# Side-chain swaps in an antibody against RecX

One arginine stands out at this site on the regulatory protein RecX from Cardiobacterium: it sits at the end of a helix, surrounded by acidic and aromatic side chains of an antibody Fv. All structures and binding effects described here are computed predictions, and none has been measured.

Target sequence: MSSSDDARRAIEARCLAALGRREYSRAELAAKLGEFPAEDVAAVLETLAERGWQSDARFAESYLRGHRGYGRLKIRHELEARGIRGELLRETLDSADWFAAAREVYQKKYSAPATTPQERAKRQRFMAQRGFSYEEIQQAMTATQDEA

Starting antibody: VH: QVQLVESGGGVVRPGRSLRLSCAASGFTFSNHRMNWVRQAPGKGLEWVAYIFYGSLLIYYRDSVKGRFTISRDDSKNTLYLQMNSLRTEDTAVYYCARGGEGDSDSSDYYTGMDVWGLGTTVTVSS VL: DIVMTQSPLSLSVTPGEPASISCRSSQSVVLFEGENELDWYLQKPGHSPQLLIYLASNRASGVPDRFSGSGSGTEYTLKISRVEAEDVGVYYCMQFLQFPLTFGQGTKLEIK

Predicted complex (target, then binder):
């Protein structure tokens, strides 16, 4: 039994404990396992993904569900930071109705229409910091006024 | 609303079998890791079994290995515990518990066993 | 198996006074740097357990801020800054570092 086999069993045990609790992206696990040889980490993570124990797709979906108060731009940034890219990233982001999300966040935060340019600008900055686009913010603010 | 409801408990003699069910509602059951936890009368909590997504990974406490089988049917949103060769020491209230996801806007961490059922009572006596 | 040892096993507390519960593990329950795989549960009389604290120090949703958790490695503490009547029940620590998952014996909290 080689030292590589011992390292891979240790990596697997750590990953299974982590995944037993929550979803992780492959890149997130790799970053947390820096004490092990990179080739052993990559081999174990490939195996865990092939077996379906680790899934970037489930991670991305779980991340979206756990961050419902944020817009597409913020979520895209956070998913990219955790190694979610390409078609999976696009599919994940496209799975949400971001206009509806903007309306929900806005309506939860504000109960009455903005009555001054200063208040309107303040609210736009809040929504922009949450990662919503200009058009999503505009629609959210207009839809709330129509409820009056 | 998120809910877990156990059923299938009862009074049986040693050596018999029971099948517990845990019906889930108000959340996407297939996205969650699931556990059975039991509590003997007047005693503390004791973890029994764990099942991963799609039944890909299953663990048992040593005292029930070979006798109990945890399973899930994601199409029915139901968790099961088949209990064979029951012993008097298996007498307990049995809870199902889901592994939770973060429920804070600022967290992506799993929050432990965040939803528990009401429990179903298993009594094994001669 | 990782053995979880709680102390005290029983507490009797005057309302408004603090309470502290210790949990010791037979080996470290640190999975990754800064991640302590230790959760706390409360079981109120006649009820199912409820999650209080996860990953040693994070309050679960809806848990009042008078509850706090701390510790690392093998030693963990749950503190209640001002005990209220609704806090009566049995408190359990649990480790999720490795299977089998294991609970402490429980600490029964009562009001004087």
């Amino acid at each position: 039994m080689s030292s590589s086999d011992d390292a891979r069993r240790a990596i697997e045990a750590r990953c299974l404990a982590a995944l037993g609790r929550r979803e992780y992206s492959r890149a997130e696990l790799a970053a947390k396992l820096g004490e092990f040889p990179a080739e052993d980490v990559a081999a174990v993570l490939e195996t865990l993904a092939e077996r379906g124990w680790q899934s970037d797709a489930r991670f991305a979906e779980s991340y979206l569900r756990g961050h419902r108060g944020y817009g597409r731009l913020k979520i895209r940034h956070e998913l990219e930071a955790r190694g979610i890219r390409g078609e999976l990233l696009r599919e994940t982001l496209d799975s949400a109705d971001w206009f509806a999300a903007a309306r929900e966040v806005y309506q939860k935060k504000y109960s009455a229409p903005a009555t001054t340019p200063q208040e309107r600008a303040k609210r736009q900055r809040f929504m922009a910091q949450r990662g919503f686009s200009y058009e999503e913010i505009q629609q959210a603010m207009t839809a709330t006024q129509d409820e009056a | 609303q998120v809910q877990l409801v156990e059923s299938g408990g009862g009074v049986v003699r040693p050596g018999r079998s029971l099948r517990l069910s845990c019906a889930a509602s108000g959340f996407t059951f297939s996205n969650h890791r699931m556990n059975w936890v039991r509590q003997a009368p007047g005693k503390g909590l004791e973890w029994v079994a764990y099942i991963f997504y799609g039944s890909l990974l299953i663990y048992y406490r040593d005292s029930v290995k070979g006798r109990f089988t945890i399973s899930r049917d994601d199409s029915k949103n139901t968790l099961y515990l088949q209990m064979n060769s029951l012993r008097t020491e298996d007498t307990a209230v049995y809870y199902c518990a889901r592994g939770g996801e973060g429920d804070s806007d600022s967290s992506d961490y799993y929050t432990g066993m965040d939803v528990w059922g009401l429990g179903t009572t298993v009594t094994v006596s001669s | 198996d990782i053995v979880m040892t709680q102390s005290p096993l029983s507490l009797s507390v005057t309302p408004g006074e603090p309470a502290s519960i210790s949990c010791r593990s037979s080996q470290s329950v640190v999975l990754f740097e800064g991640e302590n795989e230790l959760d706390w549960y409360l079981q109120k009389p006649g009820h199912s357990p409820q999650l209080l604290i996860y990953l040693a120090s994070n309050r679960a949703s809806g848990v009042p801020d008078r509850f706090s958790g701390s510790g690392s490695g093998t030693e963990y503490t749950l503190k209640i800054s001002r005990v209220e009547a609704e806090d009566v029940g049995v408190y359990y620590c649990m480790q999720f570092l490795q299977f089998p998952l294991t609970f402490g014996q429980g600490t029964k909290l009562e009001i004087k």

Numbering is sequential along each chain, not by an antibody scheme. Antibody residues are marked heavy-chain or light-chain.

That arginine, target R21, forms salt bridges with light-chain E37 and D39, while heavy-chain R33 and Y50 hydrogen-bond to the target backbone beside it. Each variant is built on and compared with the current lead, initially the starting antibody.

## Heavy-chain F52M

Should heavy-chain F52M go into the affinity-maturation round?

Prediction: Optional; binding seems unaffected, and the lead stays as it is. In CDR-H2, phenylalanine rests against target W53, whereas methionine only grazes target L19, W53 and R58. Heavy-chain L56 also stops packing against that tryptophan, so these contacts appear dispensable.

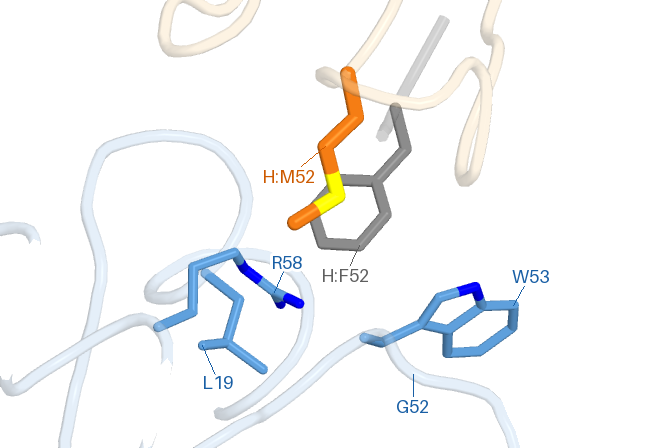
Heavy-chain F52M near target L19, G52, W53 and R58, with the old side chain gray, the new one orange and target residues blue. Only one of the repeated predictions is pictured each time, with dashes for its possible hydrogen bonds; some don't hold up in repeat predictions, and the text doesn't count them.

## Heavy-chain R33E

What's the likely effect of heavy-chain R33E?

Prediction: Likely a large loss in binding, so arginine stays. This CDR-H1 residue lies along target G20, R21 and R22 and hydrogen-bonds to the backbone of L19, G20 and R22. With glutamate, the antibody cannot be placed reliably. A carboxylate cannot donate hydrogen bonds to backbone carbonyls, which may explain the loss.

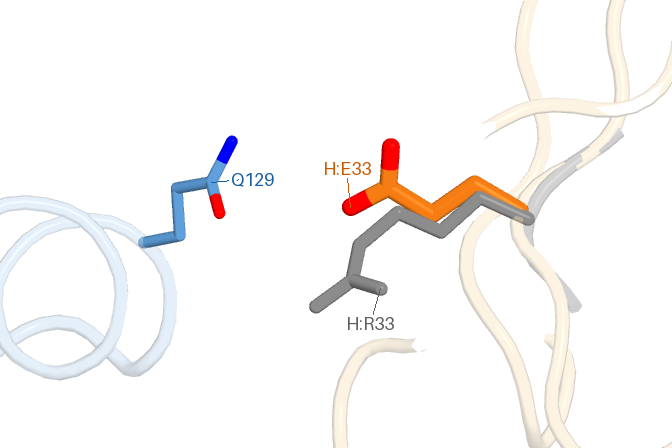
Heavy-chain R33E and target Q129, with the old antibody overlaid on the new pose.

## Light-chain L97A

Is the light-chain L97A variant a downgrade from the current lead?

Prediction: No, an upgrade, and it becomes the lead. Both side chains at this CDR-L3 position merely brush target A17, so the local contact does not explain the gain. Elsewhere, heavy-chain R33 gains a salt bridge to target E23, and the heavy-chain S107 backbone hydrogen-bonds to target H67. Packing is lost between heavy-chain L56 and target W53, and between light-chain F32 and target R14. The smaller residue may let the interface settle differently.

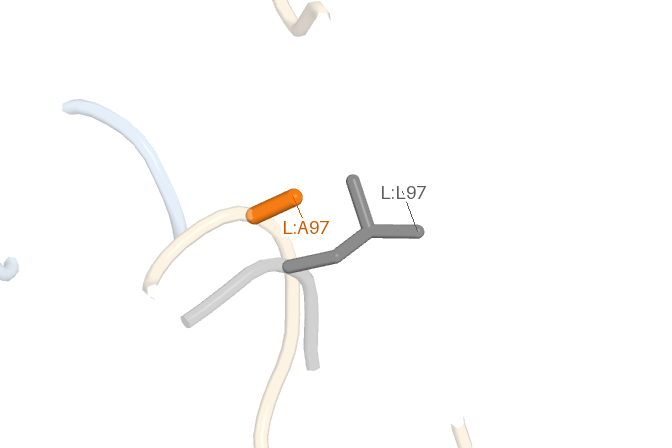
Light-chain L97A, with no target residue near enough to draw.

## Heavy-chain R33K

Does heavy-chain R33K belong in the affinity-maturation round?

Prediction: No; it seems to undermine binding. Lysine keeps the hydrogen bond to target L19 and packing against G20, but loses the G20 hydrogen bond, the E23 salt bridge and packing against R21 and R22. A new contact between heavy-chain F52 and target L19 does not compensate. Charge alone appears insufficient, perhaps because arginine's broad guanidinium group reaches several partners at once.

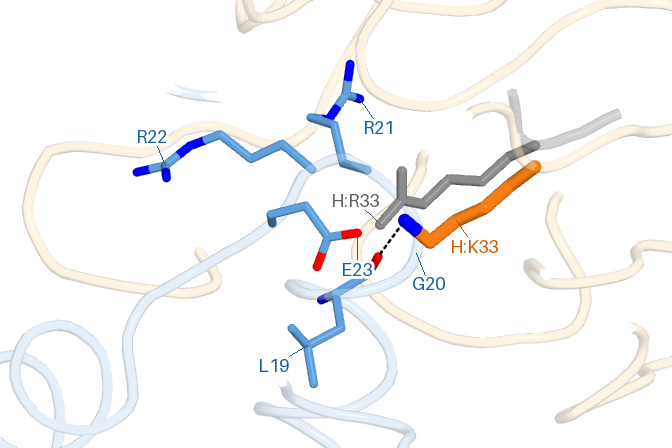
Heavy-chain R33K beside target L19 through E23.

## Light-chain F32Q

What is light-chain F32Q likely to do?

Prediction: Likely a large drop in binding, so the swap is left out. The CDR-L1 phenylalanine nestles among target A18, Y24, L29, K32 and L33, a mostly nonpolar patch. The glutamine variant yields no dependable pose; a flexible, polar amide is probably a poor substitute for the ring.

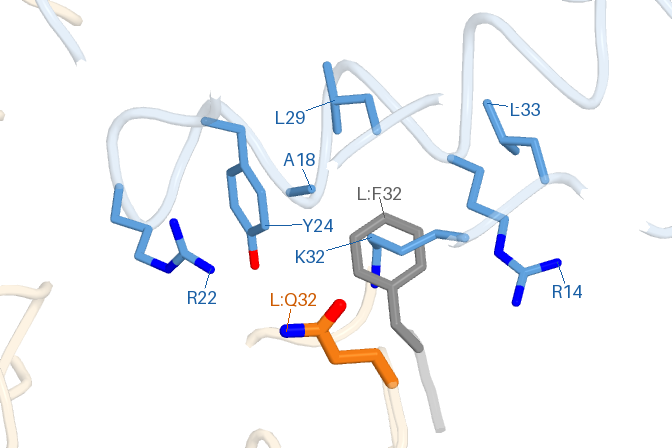
Light-chain F32Q with target A18, Y24, L29, K32 and L33.

## Heavy-chain S104Y

Should the heavy-chain S104Y variant count as a downgrade from the current lead?

Prediction: Yes, a downgrade, and serine stays. In CDR-H3, serine hardly reaches target H67, while tyrosine packs against target R68, G69 and K108. These added contacts do not explain the decline, but they show that more contact need not improve a design.

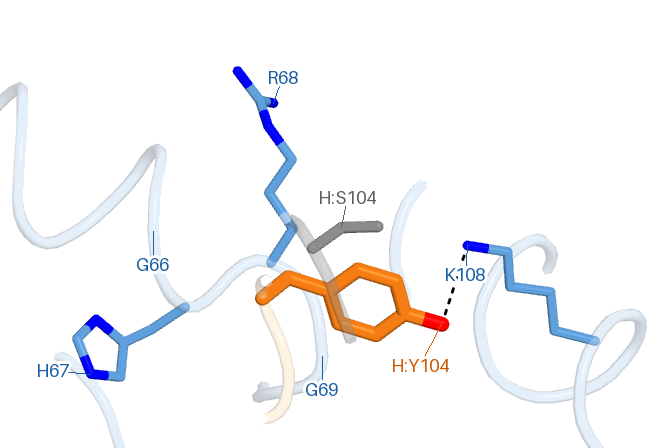
Heavy-chain S104Y near target G66 through G69 and K108.

## Heavy-chain S106G

Should heavy-chain S106G be included in affinity maturation?

Prediction: Optional; binding seems unchanged, and the lead keeps serine. This CDR-H3 residue skims target G66 and H67, and glycine adds only faint contacts with G69 and Y70. The serine side chain appears to contribute little.

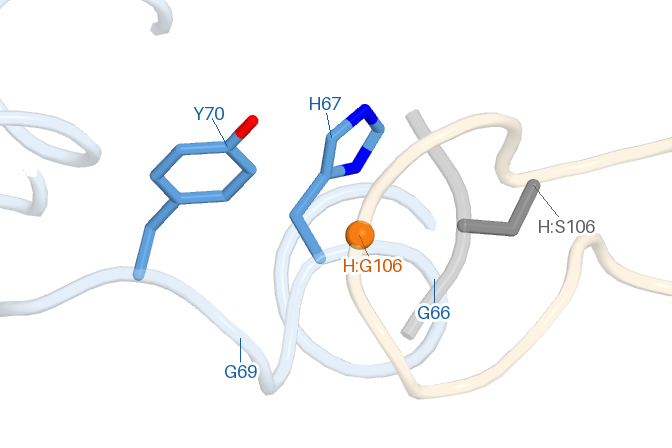
Heavy-chain S106G near target G66, H67, G69 and Y70.

## Light-chain F99W

What's the likely effect of light-chain F99W?

Prediction: Likely a gain in binding, and this variant takes the lead. Phenylalanine at this CDR-L3 position has no consistent target contact. Tryptophan hydrogen-bonds to the backbone of target L16, suggesting that its ring NH supplies a useful donor. Heavy-chain F52 also gains packing against target R58, while the bond between heavy-chain S107 and target H67 disappears.

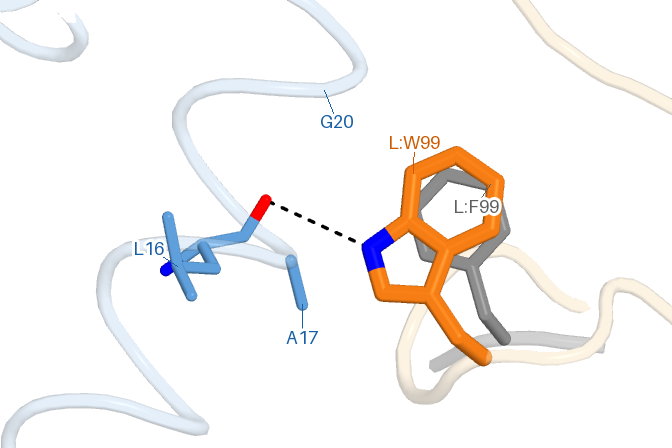
Light-chain F99W beside target L16, A17 and G20.

## Heavy-chain F52L and D103Y

Is the variant with heavy-chain F52L and D103Y a step down from the current lead?

Prediction: No, essentially a lateral move, and neither swap is kept. In CDR-H2, leucine loosens the contact with target R58. In CDR-H3, aspartate only grazes target G66, whereas tyrosine lies against R22, F59, Y63 and H67. Heavy-chain Y109 loses its own packing against target Y63 and H67, so one tyrosine may simply displace another. The swaps' separate effects are unknown.

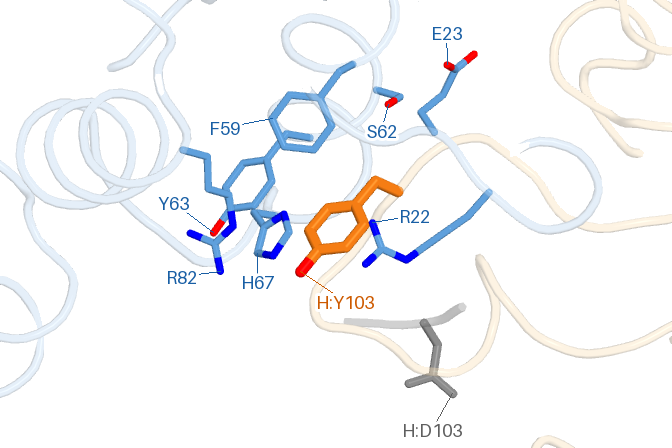
Heavy-chain D103Y near target R22, F59, Y63 and H67, with the old antibody overlaid on the new pose.

## Light-chain W99L

Should light-chain W99L go into the affinity-maturation round?

Prediction: No; it seems to weaken binding. Leucine touches target L16 but cannot hydrogen-bond to its backbone, and heavy-chain Y50 loses its bond to target G20. Both leucine and phenylalanine trail tryptophan here, which supports a role for the ring NH.

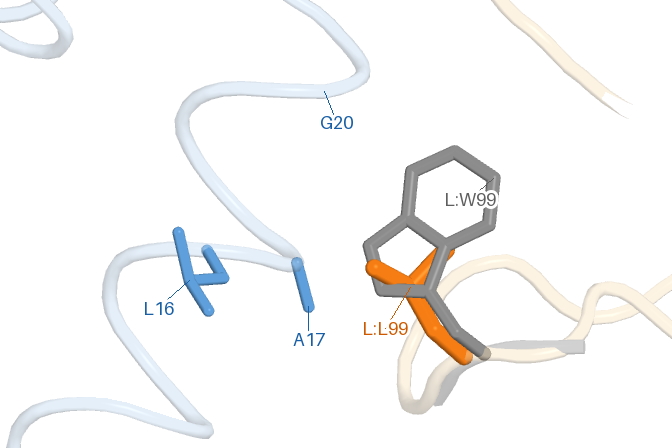
Light-chain W99L beside target L16, A17 and G20.

## Light-chain F32Y

How is light-chain F32Y likely to affect binding?

Prediction: Likely a large loss, so phenylalanine stays. Tyrosine still meets target A18 and K32 and picks up R14, but gives up Y24, L29 and L33. Light-chain W99 also loses its hydrogen bond to target L16. Together with the glutamine result, this suggests that the patch tolerates polar groups poorly, even a single hydroxyl.

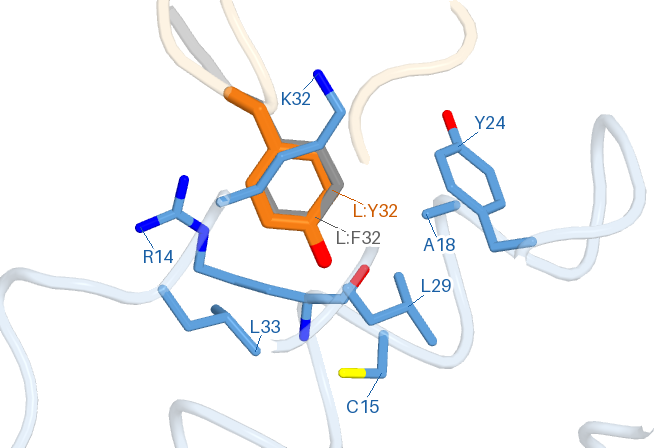
Light-chain F32Y with target R14, A18, Y24, L29, K32 and L33.

## Heavy-chain R33G and light-chain F96N

Is the variant pairing heavy-chain R33G with light-chain F96N a downgrade from the current lead?

Prediction: Yes, a large one, and both swaps are dropped. Glycine removes the arginine's hydrogen bonds, packing and salt bridge, while asparagine replaces a CDR-L3 ring that covers target G20 and R21. No reliable pose emerges. Both swaps affect the same stretch of the target, and the loss cannot be assigned to either alone.

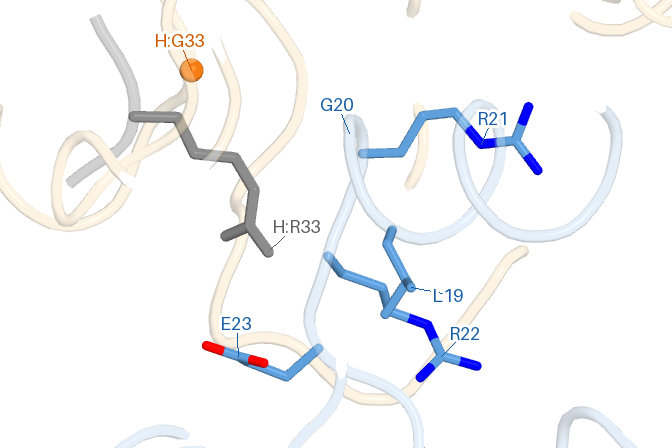
Heavy-chain R33G beside target L19 through E23.

## Light-chain F96L

Does light-chain F96L belong in the affinity-maturation round?

Prediction: No; it seems to undermine binding. Leucine keeps the contact with target R21 but no longer covers G20, although heavy-chain F52 regains packing against target W53. Glycine leaves the helix backbone exposed, and a flat ring probably fits that surface better than a branched side chain.

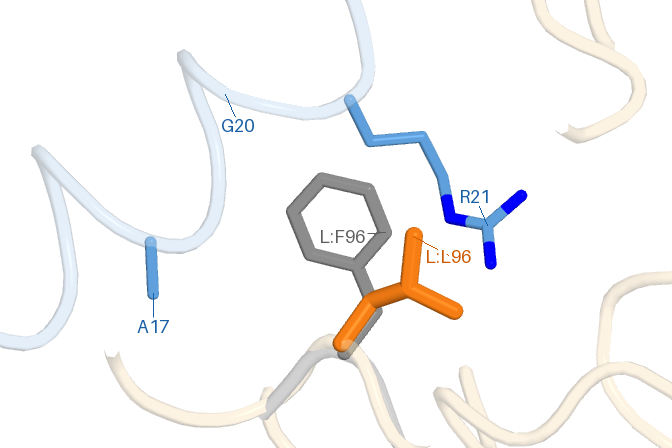
Light-chain F96L near target A17, G20 and R21.

## Heavy-chain G99I

What's the likely effect of heavy-chain G99I?

Prediction: Likely a gain in binding, and the swap joins the lead. Glycine at this CDR-H3 position makes no lasting target contact, and isoleucine lightly touches target G20 and R21. Heavy-chain Y53 meanwhile stops packing against target E23. Isoleucine may fill a gap or stiffen the loop, but the contacts alone do not explain the gain.

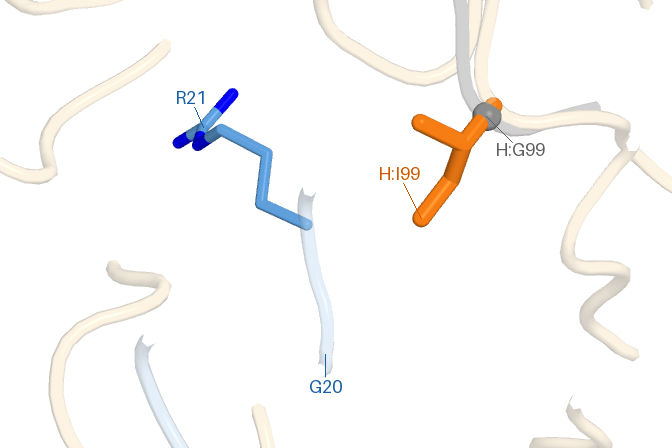
Heavy-chain G99I beside target G20 and R21.

## Heavy-chain F52M and Y53I

Should the variant with heavy-chain F52M and Y53I count as a downgrade from the current lead?

Prediction: No, an upgrade, and both swaps are kept. The two CDR-H2 rings lean on target R58; in their place, methionine packs against target L19 and isoleucine brushes E23. Heavy-chain Y110 loses its packing against target R21. Heavy-chain F52M alone is neutral in the starting antibody, but that background differs, so the credit belongs to the pair.

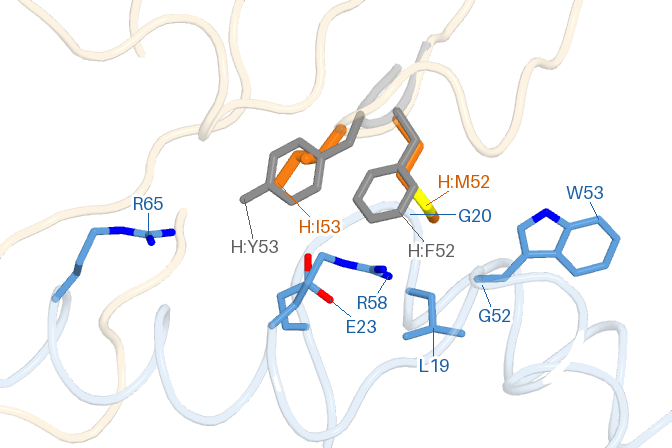
Heavy-chain F52M and Y53I near target L19, E23, W53 and R58.

## The best design

Final antibody: VH: QVQLVESGGGVVRPGRSLRLSCAASGFTFSNHRMNWVRQAPGKGLEWVAYIMIGSLLIYYRDSVKGRFTISRDDSKNTLYLQMNSLRTEDTAVYYCARIGEGDSDSSDYYTGMDVWGLGTTVTVSS VL: DIVMTQSPLSLSVTPGEPASISCRSSQSVVLFEGENELDWYLQKPGHSPQLLIYLASNRASGVPDRFSGSGSGTEYTLKISRVEAEDVGVYYCMQFAQWPLTFGQGTKLEIK

This design carries heavy-chain F52M, Y53I and G99I with light-chain L97A and F99W. It is predicted to bind far better than the starting antibody, and its interface is modelled with confidence. Here heavy-chain I99 packs against target R21.

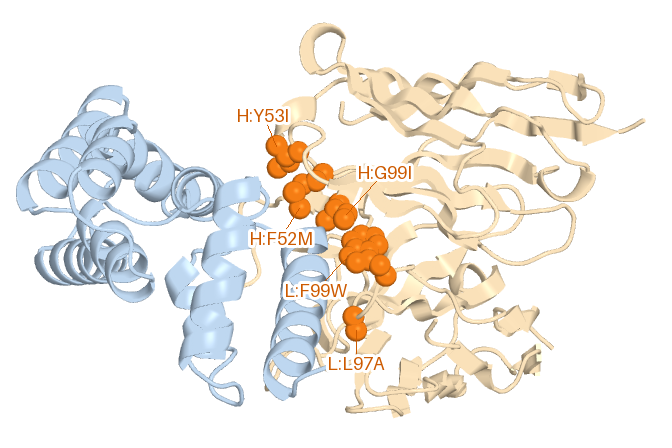
The whole final complex, with the target pale blue, the antibody pale orange and side chains that differ from the start as orange spheres.

## What RecX wants from a binder

The predictions favor a close fit around the helix end at target G20 and R21. They call for arginine at heavy-chain 33 to engage the target backbone and E23, phenylalanine at light-chain 96 to cover target G20, and tryptophan at light-chain 99 to hydrogen-bond to target L16. Phenylalanine at light-chain 32 suits the neighboring nonpolar patch. The salt bridges from light-chain E37 and D39 to target R21 persist, though no variant tests them.

The predictions also favor small alanine at light-chain 97, branched isoleucine at heavy-chain 99, and the nonaromatic pair of heavy-chain M52 and I53. They argue against replacing heavy-chain R33, even with lysine, putting polar groups at light-chain 32, trading the rings at light-chain 96 or 99 for leucine, and placing tyrosine at heavy-chain 104.